# Shaping a minibinder against a tetratricopeptide repeat protein

Our target is a tetratricopeptide repeat protein from Bacillota, or possibly one domain of it. The site is a mostly helical surface with a few adjoining loops, where polar and charged side chains mix with nonpolar ones.

Here is the target sequence: MRFYFFASFIVFCIWLGYEIHKHRNMEAKDYEAFWDREHAANSTRRKSLDGLNYITIPVETFPFGLVPQNEQIAEYEQTIRDLAKEPVVNLTGFSNTDLKLEYGAPNIDLLSLYDQRYTTLVCTLQSWAALLYKEGQPQAARVLLEFAIDTHTDIYASYELLVRIYKEYSAEDQIAGLLPVAQQLHSLSRTRILTFLEAACPKPISDTDTGAGSQ

And here is our starting design, a helical minibinder of 94 residues: FKRKAWRQIRVLVMDLEDMAEENKEEDPEFSAKINYAIKKLKEIAEEVKKVKGDEGEKKIKKKLIPVLMFVLYLLIQKNKELAKELKQMIIELF

Here is the predicted structure of the unmutated complex.
């Protein structure tokens, strides 16, 4: 029993090493074009950052202070308040080369900081929402999760928890609205999130027969 | 490396924390092993935030790959889809 499990793991590790090597070799076929593009990106001058999709954290609508005895919730609340004072941008799916070409090489460290704040934002929103749910505040958790998904979060647990809340409050018809957001994700979690949402979503009624009666 | 690894580690930790909680009572040994990996990943994530230069990135990669392989070993029988994502994460980072 342990021998088969151990041997199976060793074979898997060898296969994984092969996949890493194969992936790197396939990228090498575009080596000249990649380095030409990287050189152009590194030479790109500073450009304006006014066109970024800055995230506005709606602190006025967030459920602060509902569980004041919970020190961990208080920490998450403070983190969100601090992030609300700072520029936050979701740059998931953009390489540093892309960002240099679009916004200039001198801006890359600042853009990286804005993107790091986004990661902190969505992780904090999930952690806060999970604790609110455990503390008997599912509608408060829903507010946080709906915002996080509007920012295109790639945290699977956020979609799972929001769907659970929708089912508990007879709002299963809202699950379908999450599909377009998940379809646009640029994350390794995209497929797992889509598969979960598709399985959880009630099958839509064909609108070819019903559209005339309710307009 | 730095921006991509930071995000992917933080997202993986969130997924692992969820799994550790779900298995807390049903498989406490698995949950304990996952929590150990989470601790190591959080430590590495703090190093990634501070990393400078290619040599620093190489040092982090040497620390990271054993932890990711350990997590992959734990996930093979527990969550096939997350294991598949972790395999792709390893390919993309290395």
């Amino acid at each position: 029993m342990r021998f088969y499990f151990f041997a199976s793991f060793i074979v898997f590790c060898i296969w994984l090493g092969y996949e890493i090597h194969k992936h790197r070799n396939m990228e090498a076929k575009d080596y000249e074009a990649f380095w030409d593009r990287e050189h152009a990106a590194n030479s790109t001058r500073r450009k304006s950052l006014d066109g970024l999709n800055y995230i506005t954290i709606p602190v006025e609508t967030f459920p602060f202070g509902l569980v004041p005895q919970n020190e961990q919730i208080a920490e998450y609340e403070q983190t969100i308040r601090d992030l609300a004072k700072e520029p936050v941008v979701n740059l998931t799916g953009f390489s540093n080369t892309d960002l240099k070409l679009e916004y200039g090489a001198p801006n890359i460290d600042l853009l990286s900081l804005y993107d790091q704040r986004y990661t902190t934002l969505v992780c904090t929103l999930q952690s806060w929402a999970a604790l609110l749910y455990k503390e008997g505040q599912p509608q408060a958790a829903r507010v946080l999760l709906e915002f996080a998904i509007d920012t295109h979060t790639d945290i699977y647990a956020s979609y799972e928890l929001l769907v659970r809340i929708y089912k508990e409050y007879s709002a299963e018809d809202q699950i379908a609205g999450l599909l377009p957001v998940a379809q646009q994700l640029h994350s390794l979690s995209r497929t797992r999130i889509l598969t979960f949402l598709e399985a959880a979503c009630p099958k839509p009624i064909s609108d070819t027969d019903t559209g005339a009666g309710s307009q | 490396f730095k921006r991509k690894a930071w995000r992917q580690i933080r997202v993986l930790v969130m997924d692992l924390e969820d799994m550790a909680e779900e298995n807390k009572e049903e498989d406490p040994e698995f949950s304990a092993k996952i929590n150990y990996a989470i601790k190591k990943l959080k430590e590495i994530a703090e190093e990634v935030k501070k990393v400078k230069g290619d040599e620093g990135e190489k040092k982090i990669k040497k620390k990271l790959i054993p932890v990711l392989m350990f997590v992959l070993y734990l996930l093979i029988q527990k969550n096939k889809e997350l294991a598949k994502e972790l395999k792709q994460m390893i390919i993309e980072l290395f």

The structures and binding effects we discuss all come from computation, and none has been measured. Each candidate makes one or two substitutions in the binder and is compared with the baseline, the best design up to that point.

## 1. Arginine 3 to asparagine

In our computational screen, arginine 3 to asparagine is predicted to weaken binding. Arg3, on the binder's first helix, hydrogen-bonds to the target's Asn96 and the backbone of Leu91 and Phe94, lies against Ser112 and Asp115, and forms a salt bridge with Asp115. Asparagine keeps only Ser112 from that set, hydrogen-bonding to it and to the target's Gln116. The shorter side chain probably covers too little of this patch, and we keep the baseline.

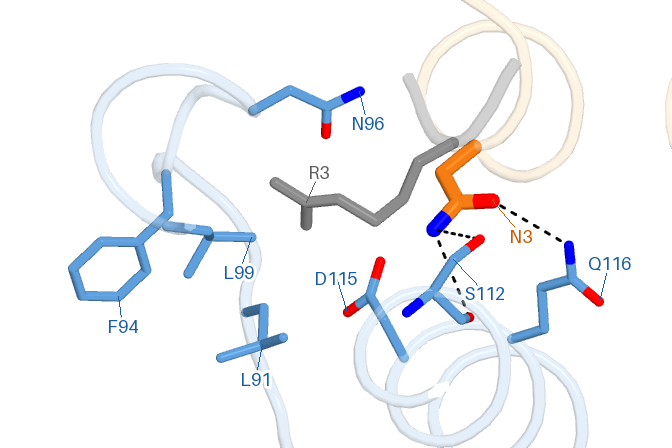
Arginine 3 to asparagine near the target's Asn96, Ser112 and Asp115, with the old side chain gray, the new one orange and target residues blue. Only one of the repeated predictions is pictured each time, with dashes for its possible hydrogen bonds; some don't hold up in repeat predictions, and the text doesn't count them.

## 2. Arginine 7 to alanine, phenylalanine 94 to asparagine

Compared with the baseline, the binder carrying arginine 7 to alanine and phenylalanine 94 to asparagine shows essentially no change in predicted affinity. The binder's Arg7 hydrogen-bonds to the target's Thr92 and Thr119 and rests against Tyr118, whereas alanine only grazes Thr119. Binder position 94, in a loop, meets the target's Ile20 either way. Those hydrogen bonds may be dispensable, unless the second change compensates. Neither substitution is kept.

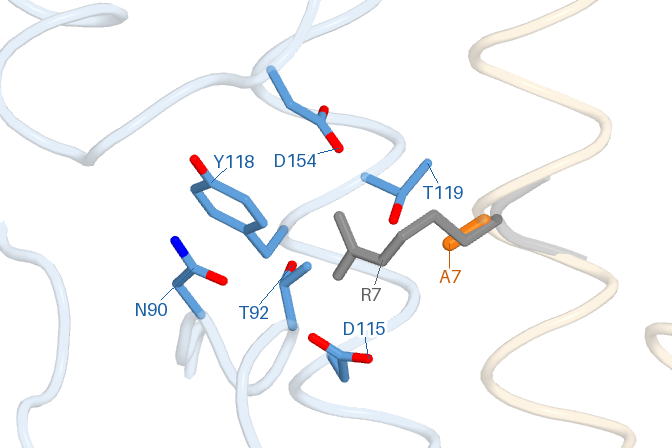
Arginine 7 to alanine beside the target's Thr92, Tyr118 and Thr119.

## 3. Methionine 14 to glutamine, leucine 82 to phenylalanine

We compute methionine 14 to glutamine together with leucine 82 to phenylalanine, and the outcome is positive for binding. Glutamine preserves methionine's packing against the target's Cys123, Gln126 and Ile155, and its amide adds a hydrogen bond to Ser127. On the binder's fourth helix, phenylalanine settles against the target's Arg192, which leucine hardly reaches. The binder's Asp15 also gains a hydrogen bond to the backbone of target Tyr156. Either substitution could be responsible, and both enter the new baseline.

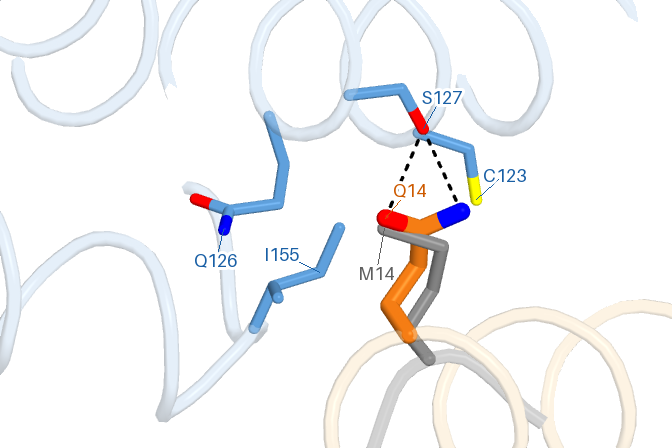
Methionine 14 to glutamine among the target's Cys123, Gln126, Ser127 and Ile155.

## 4. Glutamine 8 to glutamate

With glutamine 8 to glutamate in place, predicted binding is weaker than for the baseline. Both side chains merely brush the target's Leu188, so the local contacts offer no explanation. Elsewhere, the binder's Lys24 and Lys61 come near the target's Lys134 and Arg24, respectively, and those like charges may contribute. We keep the glutamine.

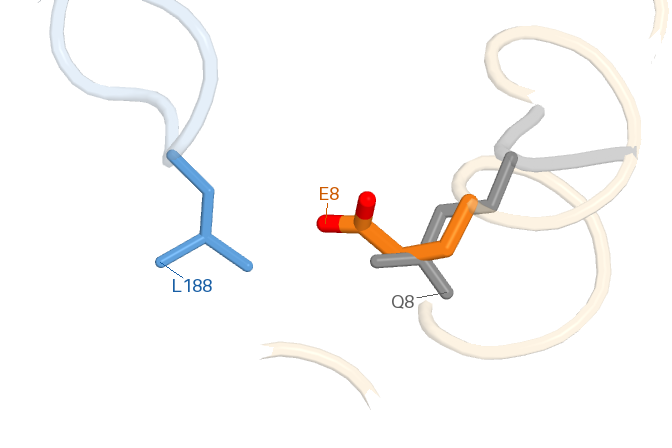
Glutamine 8 to glutamate near the target's Leu188.

## 5. Arginine 7 to tyrosine, glutamate 17 to lysine

Our screen predicts that arginine 7 to tyrosine with glutamate 17 to lysine weakens binding. In the current baseline, Arg7 hydrogen-bonds to the target's Thr92 and Thr119 and forms a salt bridge with Asp154. Tyrosine lies against those threonines and hydrogen-bonds to Asp154, but cannot pair charges with it. Binder position 17 scarcely meets the target's Ser127 in either form. Since alanine at 7 is tolerated in candidate 2, the ring's bulk or the charge reversal at 17 may matter more than losing arginine. We discard both changes.

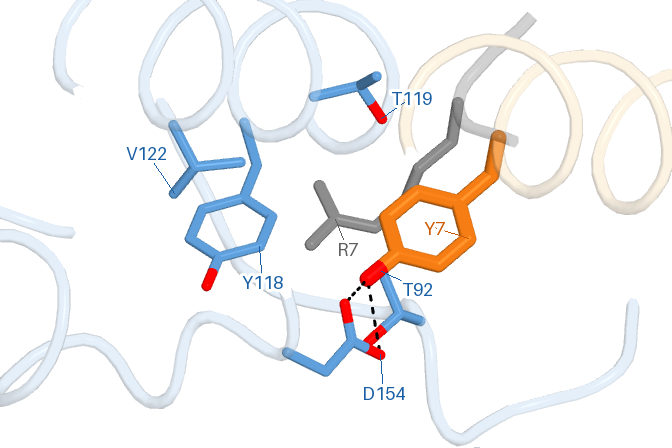
Arginine 7 to tyrosine beside the target's Thr92, Thr119 and Asp154.

## 6. Arginine 3 to methionine

Against the baseline, the binder carrying arginine 3 to methionine shows about the same predicted affinity. Methionine gives up arginine's hydrogen bonds and salt bridge, yet still lies along the target's Ser112 and Asp115. Set beside the asparagine result, this suggests that length and packing matter more here than charge. With no gain, Arg3 stays.

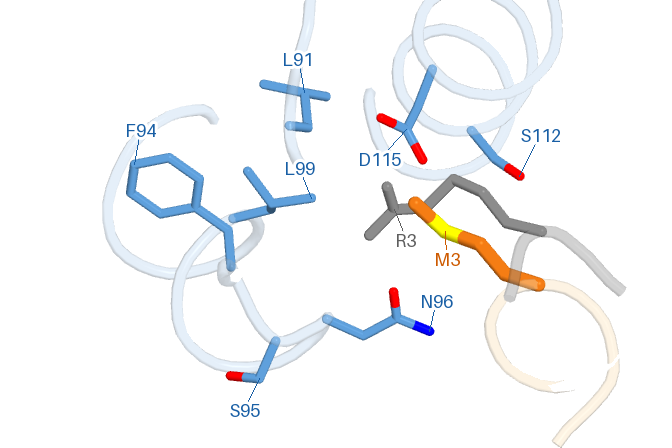
Arginine 3 to methionine beside the target's Asn96, Ser112 and Asp115.

## 7. Glutamine 8 to leucine

For glutamine 8 to leucine, the computed outcome is strongly negative for binding. The model finds no reliable way to place this binder on the target. Glutamine's glancing contact with the target's Leu188 does not account for so large an effect. Both a charged and a nonpolar replacement fare worse, so we hold on to Gln8.

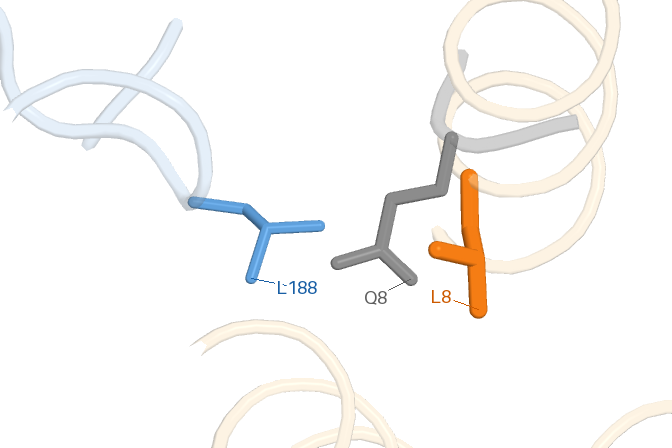
Glutamine 8 to leucine near the target's Leu188.

## 8. Aspartate 15 to leucine, glutamate 85 to tyrosine

With aspartate 15 to leucine and glutamate 85 to tyrosine in place, predicted binding is far weaker than for the baseline, and the complex has no trustworthy arrangement. Both original acids form salt bridges with the target's Arg192. The binder's Asp15 also hydrogen-bonds to the backbone of target Tyr156 and Ala157, while its Glu85 hydrogen-bonds to target Ser189. Stripping both negative partners from Arg192 is a plausible cause, though we cannot apportion the loss. Both acids stay.

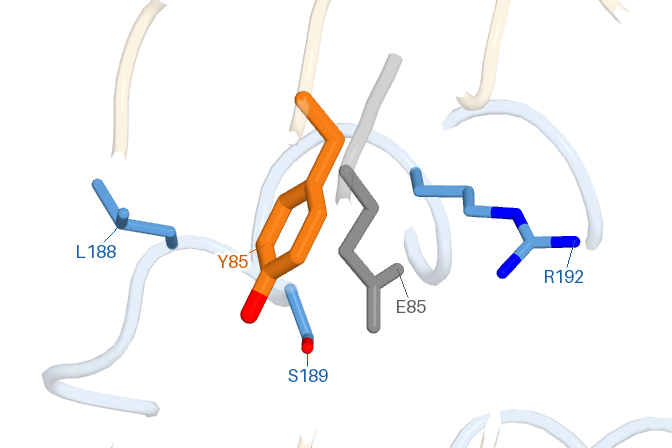
Glutamate 85 to tyrosine beside the target's Leu188, Ser189 and Arg192.

## 9. Valine 11 to threonine, phenylalanine 82 to methionine

In our screen, valine 11 to threonine with phenylalanine 82 to methionine is predicted to weaken binding sharply. The binder's Val11 sits against the target's Ile155, while the more polar threonine loses that contact and only skims Asp154. Methionine still meets the target's Arg192, though without a ring. The binder's Arg10 also slips off target Thr119 and Cys123. Either change might unsettle the interface, and neither is kept.

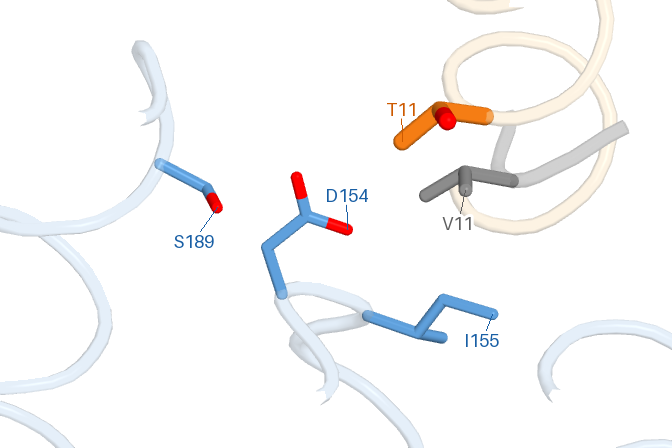
Valine 11 to threonine near the target's Asp154 and Ile155.

## 10. Phenylalanine 1 to tyrosine

Relative to the baseline, the binder carrying phenylalanine 1 to tyrosine shows a loss of predicted affinity. Neither ring makes a lasting contact with the target from this terminal loop. Farther along, the binder's Arg10 loses its packing on target Thr119 and Cys123, and its Asp15 no longer rests against target Tyr156. How an added hydroxyl would cause this is unclear. Phe1 remains.

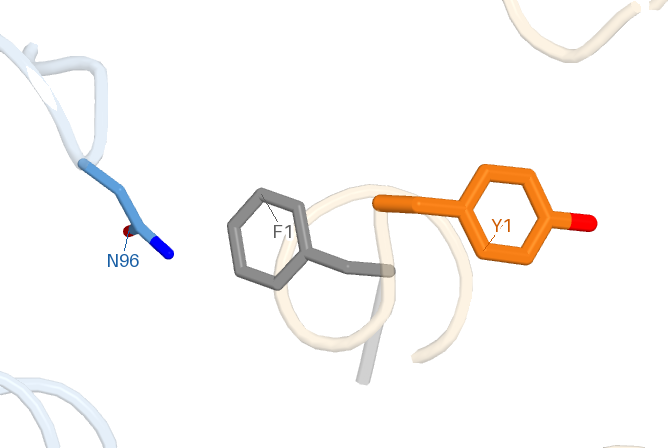
Phenylalanine 1 to tyrosine, shown with the target's Asn96.

## 11. Arginine 3 to asparagine, glutamate 81 to tyrosine

Computing arginine 3 to asparagine with glutamate 81 to tyrosine gives a strongly negative outcome for binding, with no dependable placement of the binder. The pair removes Arg3 from the patch around the target's Asp115 and puts a bulky ring where Glu81 lies against the target's Arg192. Asparagine alone is already unfavorable on the starting design, and tyrosine may add to the harm. The baseline stands.

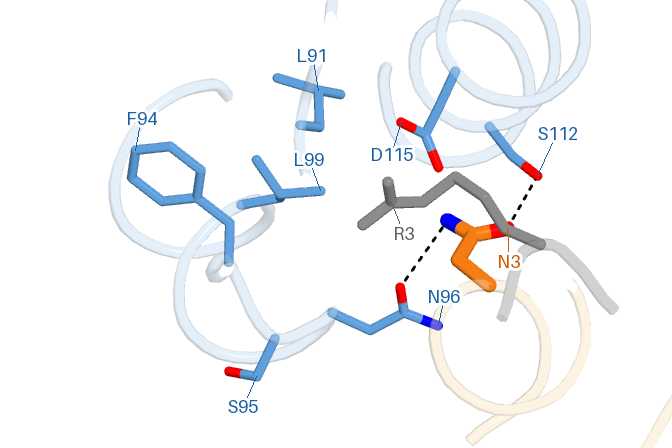
Arginine 3 to asparagine near the target's Phe94, Asn96, Ser112 and Asp115.

## 12. Phenylalanine 1 to histidine, valine 11 to isoleucine

With phenylalanine 1 to histidine and valine 11 to isoleucine in place, predicted binding is much weaker than for the baseline, and the binder's position becomes uncertain. Isoleucine adds a carbon where Val11 already meets the target's Ile155, so crowding is possible. But binder position 1 is sensitive too, despite having no steady target contact, so we cannot single out either change. We drop both.

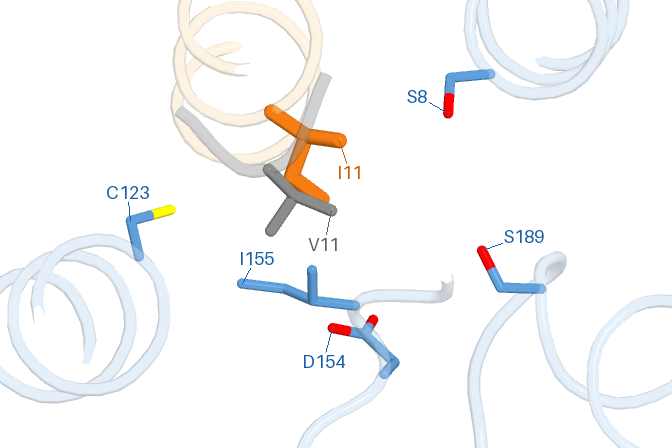
Valine 11 to isoleucine near the target's Cys123, Asp154 and Ile155.

## 13. Arginine 10 to methionine

Our computational screen predicts that arginine 10 to methionine strengthens binding. The binder's Arg10 lies against the target's Thr119 and Cys123 with no salt bridge, and methionine keeps only the Thr119 contact. New contacts therefore cannot explain the gain. A reasonable inference is that this uncharged patch prefers a neutral side chain, since partly burying an unpaired charge is costly. Met10 joins the baseline.

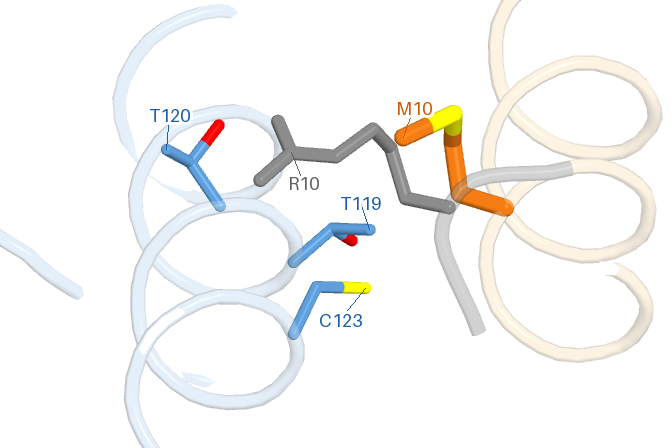
Arginine 10 to methionine beside the target's Thr119, Thr120 and Cys123.

## 14. Tryptophan 6 to tyrosine, glutamate 81 to leucine

In comparison to the baseline, the binder carrying tryptophan 6 to tyrosine and glutamate 81 to leucine shows little change in predicted affinity. Either aromatic ring covers the target's Gln116 and Thr119. Leucine retains glutamate's contact with the target's Arg192 and adds Thr195, while the binder's Glu85 loses its hydrogen bond to target Ser189. Packing is largely preserved, which may explain the tie. We adopt neither substitution.

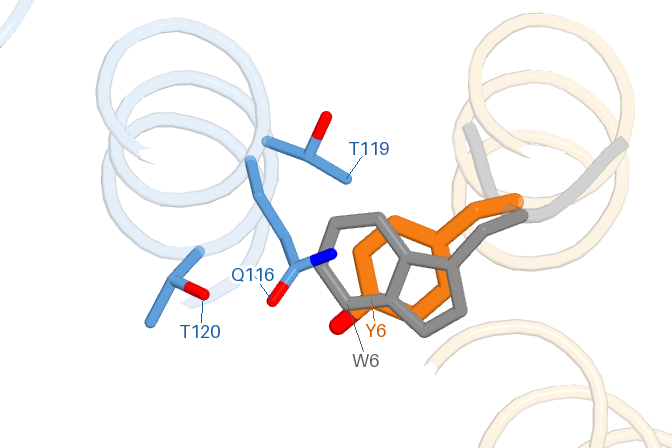
Tryptophan 6 to tyrosine beside the target's Gln116, Thr119 and Thr120.

## 15. Phenylalanine 82 to arginine, glutamate 85 to alanine

For phenylalanine 82 to arginine with glutamate 85 to alanine, the computed outcome is heavily negative for binding, and no convincing complex emerges. Arginine brings a positive charge to where the ring meets the target's Arg192. Alanine removes the salt bridge to that same residue, along with the hydrogen bond to target Ser189. Repulsion and lost attraction could both contribute, and we keep the baseline.

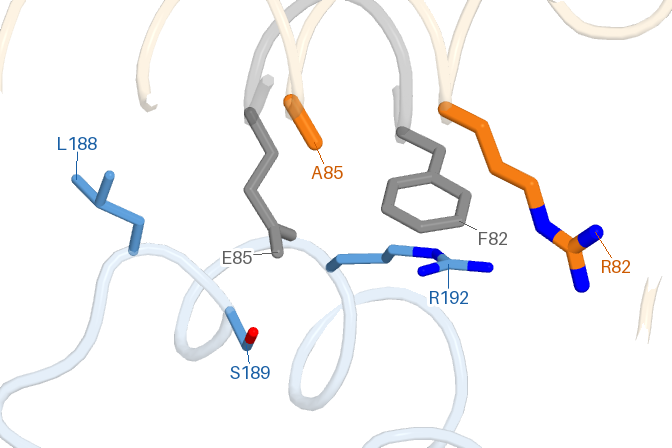
Phenylalanine 82 to arginine and glutamate 85 to alanine near the target's Leu188, Ser189 and Arg192.

## 16. Phenylalanine 82 to asparagine

With phenylalanine 82 to asparagine in place, predicted binding is far weaker than for the baseline. Asparagine still touches the target's Arg192, but the binder's Asp15 loses its hydrogen bonds to the backbone of target Tyr156 and Ala157. This single change isolates position 82. A broad aromatic face probably suits the arginine and helps seat the neighboring contacts, which also fits the candidates with leucine, methionine or arginine here. Phe82 stays.

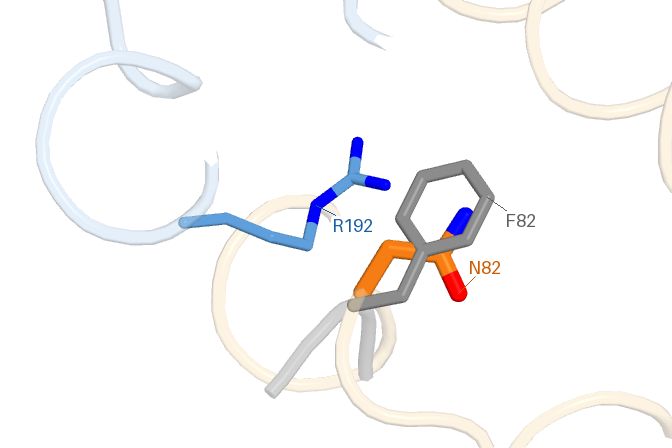
Phenylalanine 82 to asparagine beside the target's Arg192.

## 17. Aspartate 18 to alanine, methionine 89 to tryptophan

In our screen, aspartate 18 to alanine with methionine 89 to tryptophan is predicted to strengthen binding. The binder's Asp18 rests on the target's Ala157, close to the like-charged Glu160. Alanine gives up most of that contact but removes the charge. On the fourth helix, tryptophan packs against the target's Leu188, which methionine only brushes. Less repulsion and more nonpolar contact are both plausible contributors, and we carry both substitutions forward.

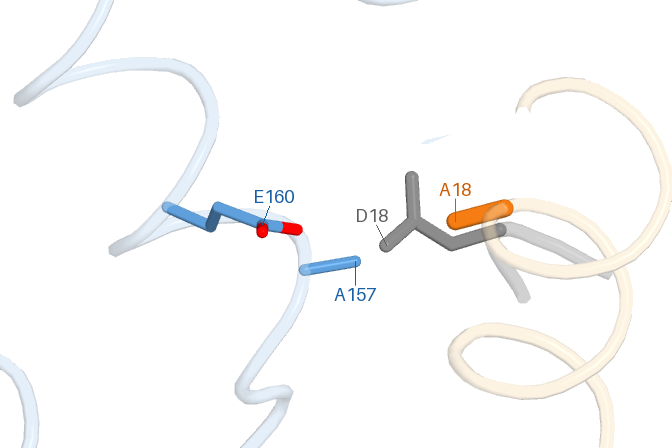
Aspartate 18 to alanine near the target's Ala157 and Glu160.

## What this target wants

Candidate 17 is the best design overall, with a confidently modelled interface and predicted binding far stronger than at the start. Its new residues are Met10, Gln14, Ala18, Phe82 and Trp89.

Here is its sequence: FKRKAWRQIMVLVQDLEAMAEENKEEDPEFSAKINYAIKKLKEIAEEVKKVKGDEGEKKIKKKLIPVLMFVLYLLIQKNKEFAKELKQWIIELF

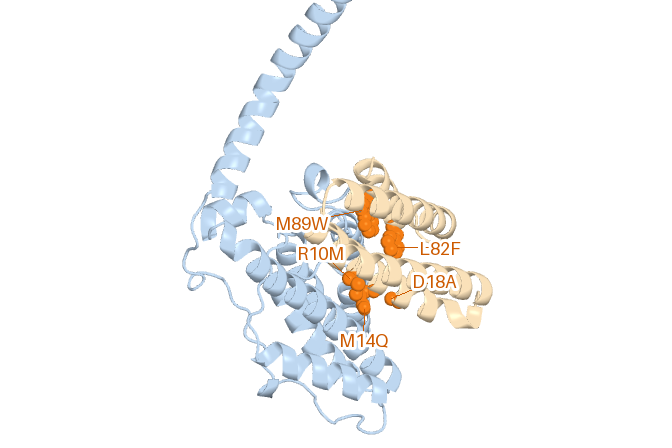
The whole final complex, with the target pale blue, the binder pale orange and the side chains that differ from the start as orange spheres.

The binder's first and fourth helices carry the interface. On the first, the predictions favor a long side chain at 3 against the target's Ser112 and Asp115, and neutral methionine at 10 against Thr119. Either tested aromatic seems acceptable at 6. On the evidence of paired changes, they also favor valine at 11 against the target's Ile155, glutamine at 14 reaching Ser127, and a small neutral residue at 18 near Glu160.

Around the target's Arg192, the predictions favor phenylalanine at binder position 82 and acids at 15 and 85, although neither acid is tested alone. Tryptophan at 89, also part of a pair, covers the target's nonpolar Leu188.

They argue against asparagine at binder position 3 or 82, and against taking away Arg192's acidic partners or bringing positive charge beside it. They also favor leaving the binder's Phe1 and Gln8 alone, even though these residues make little or no contact with the target.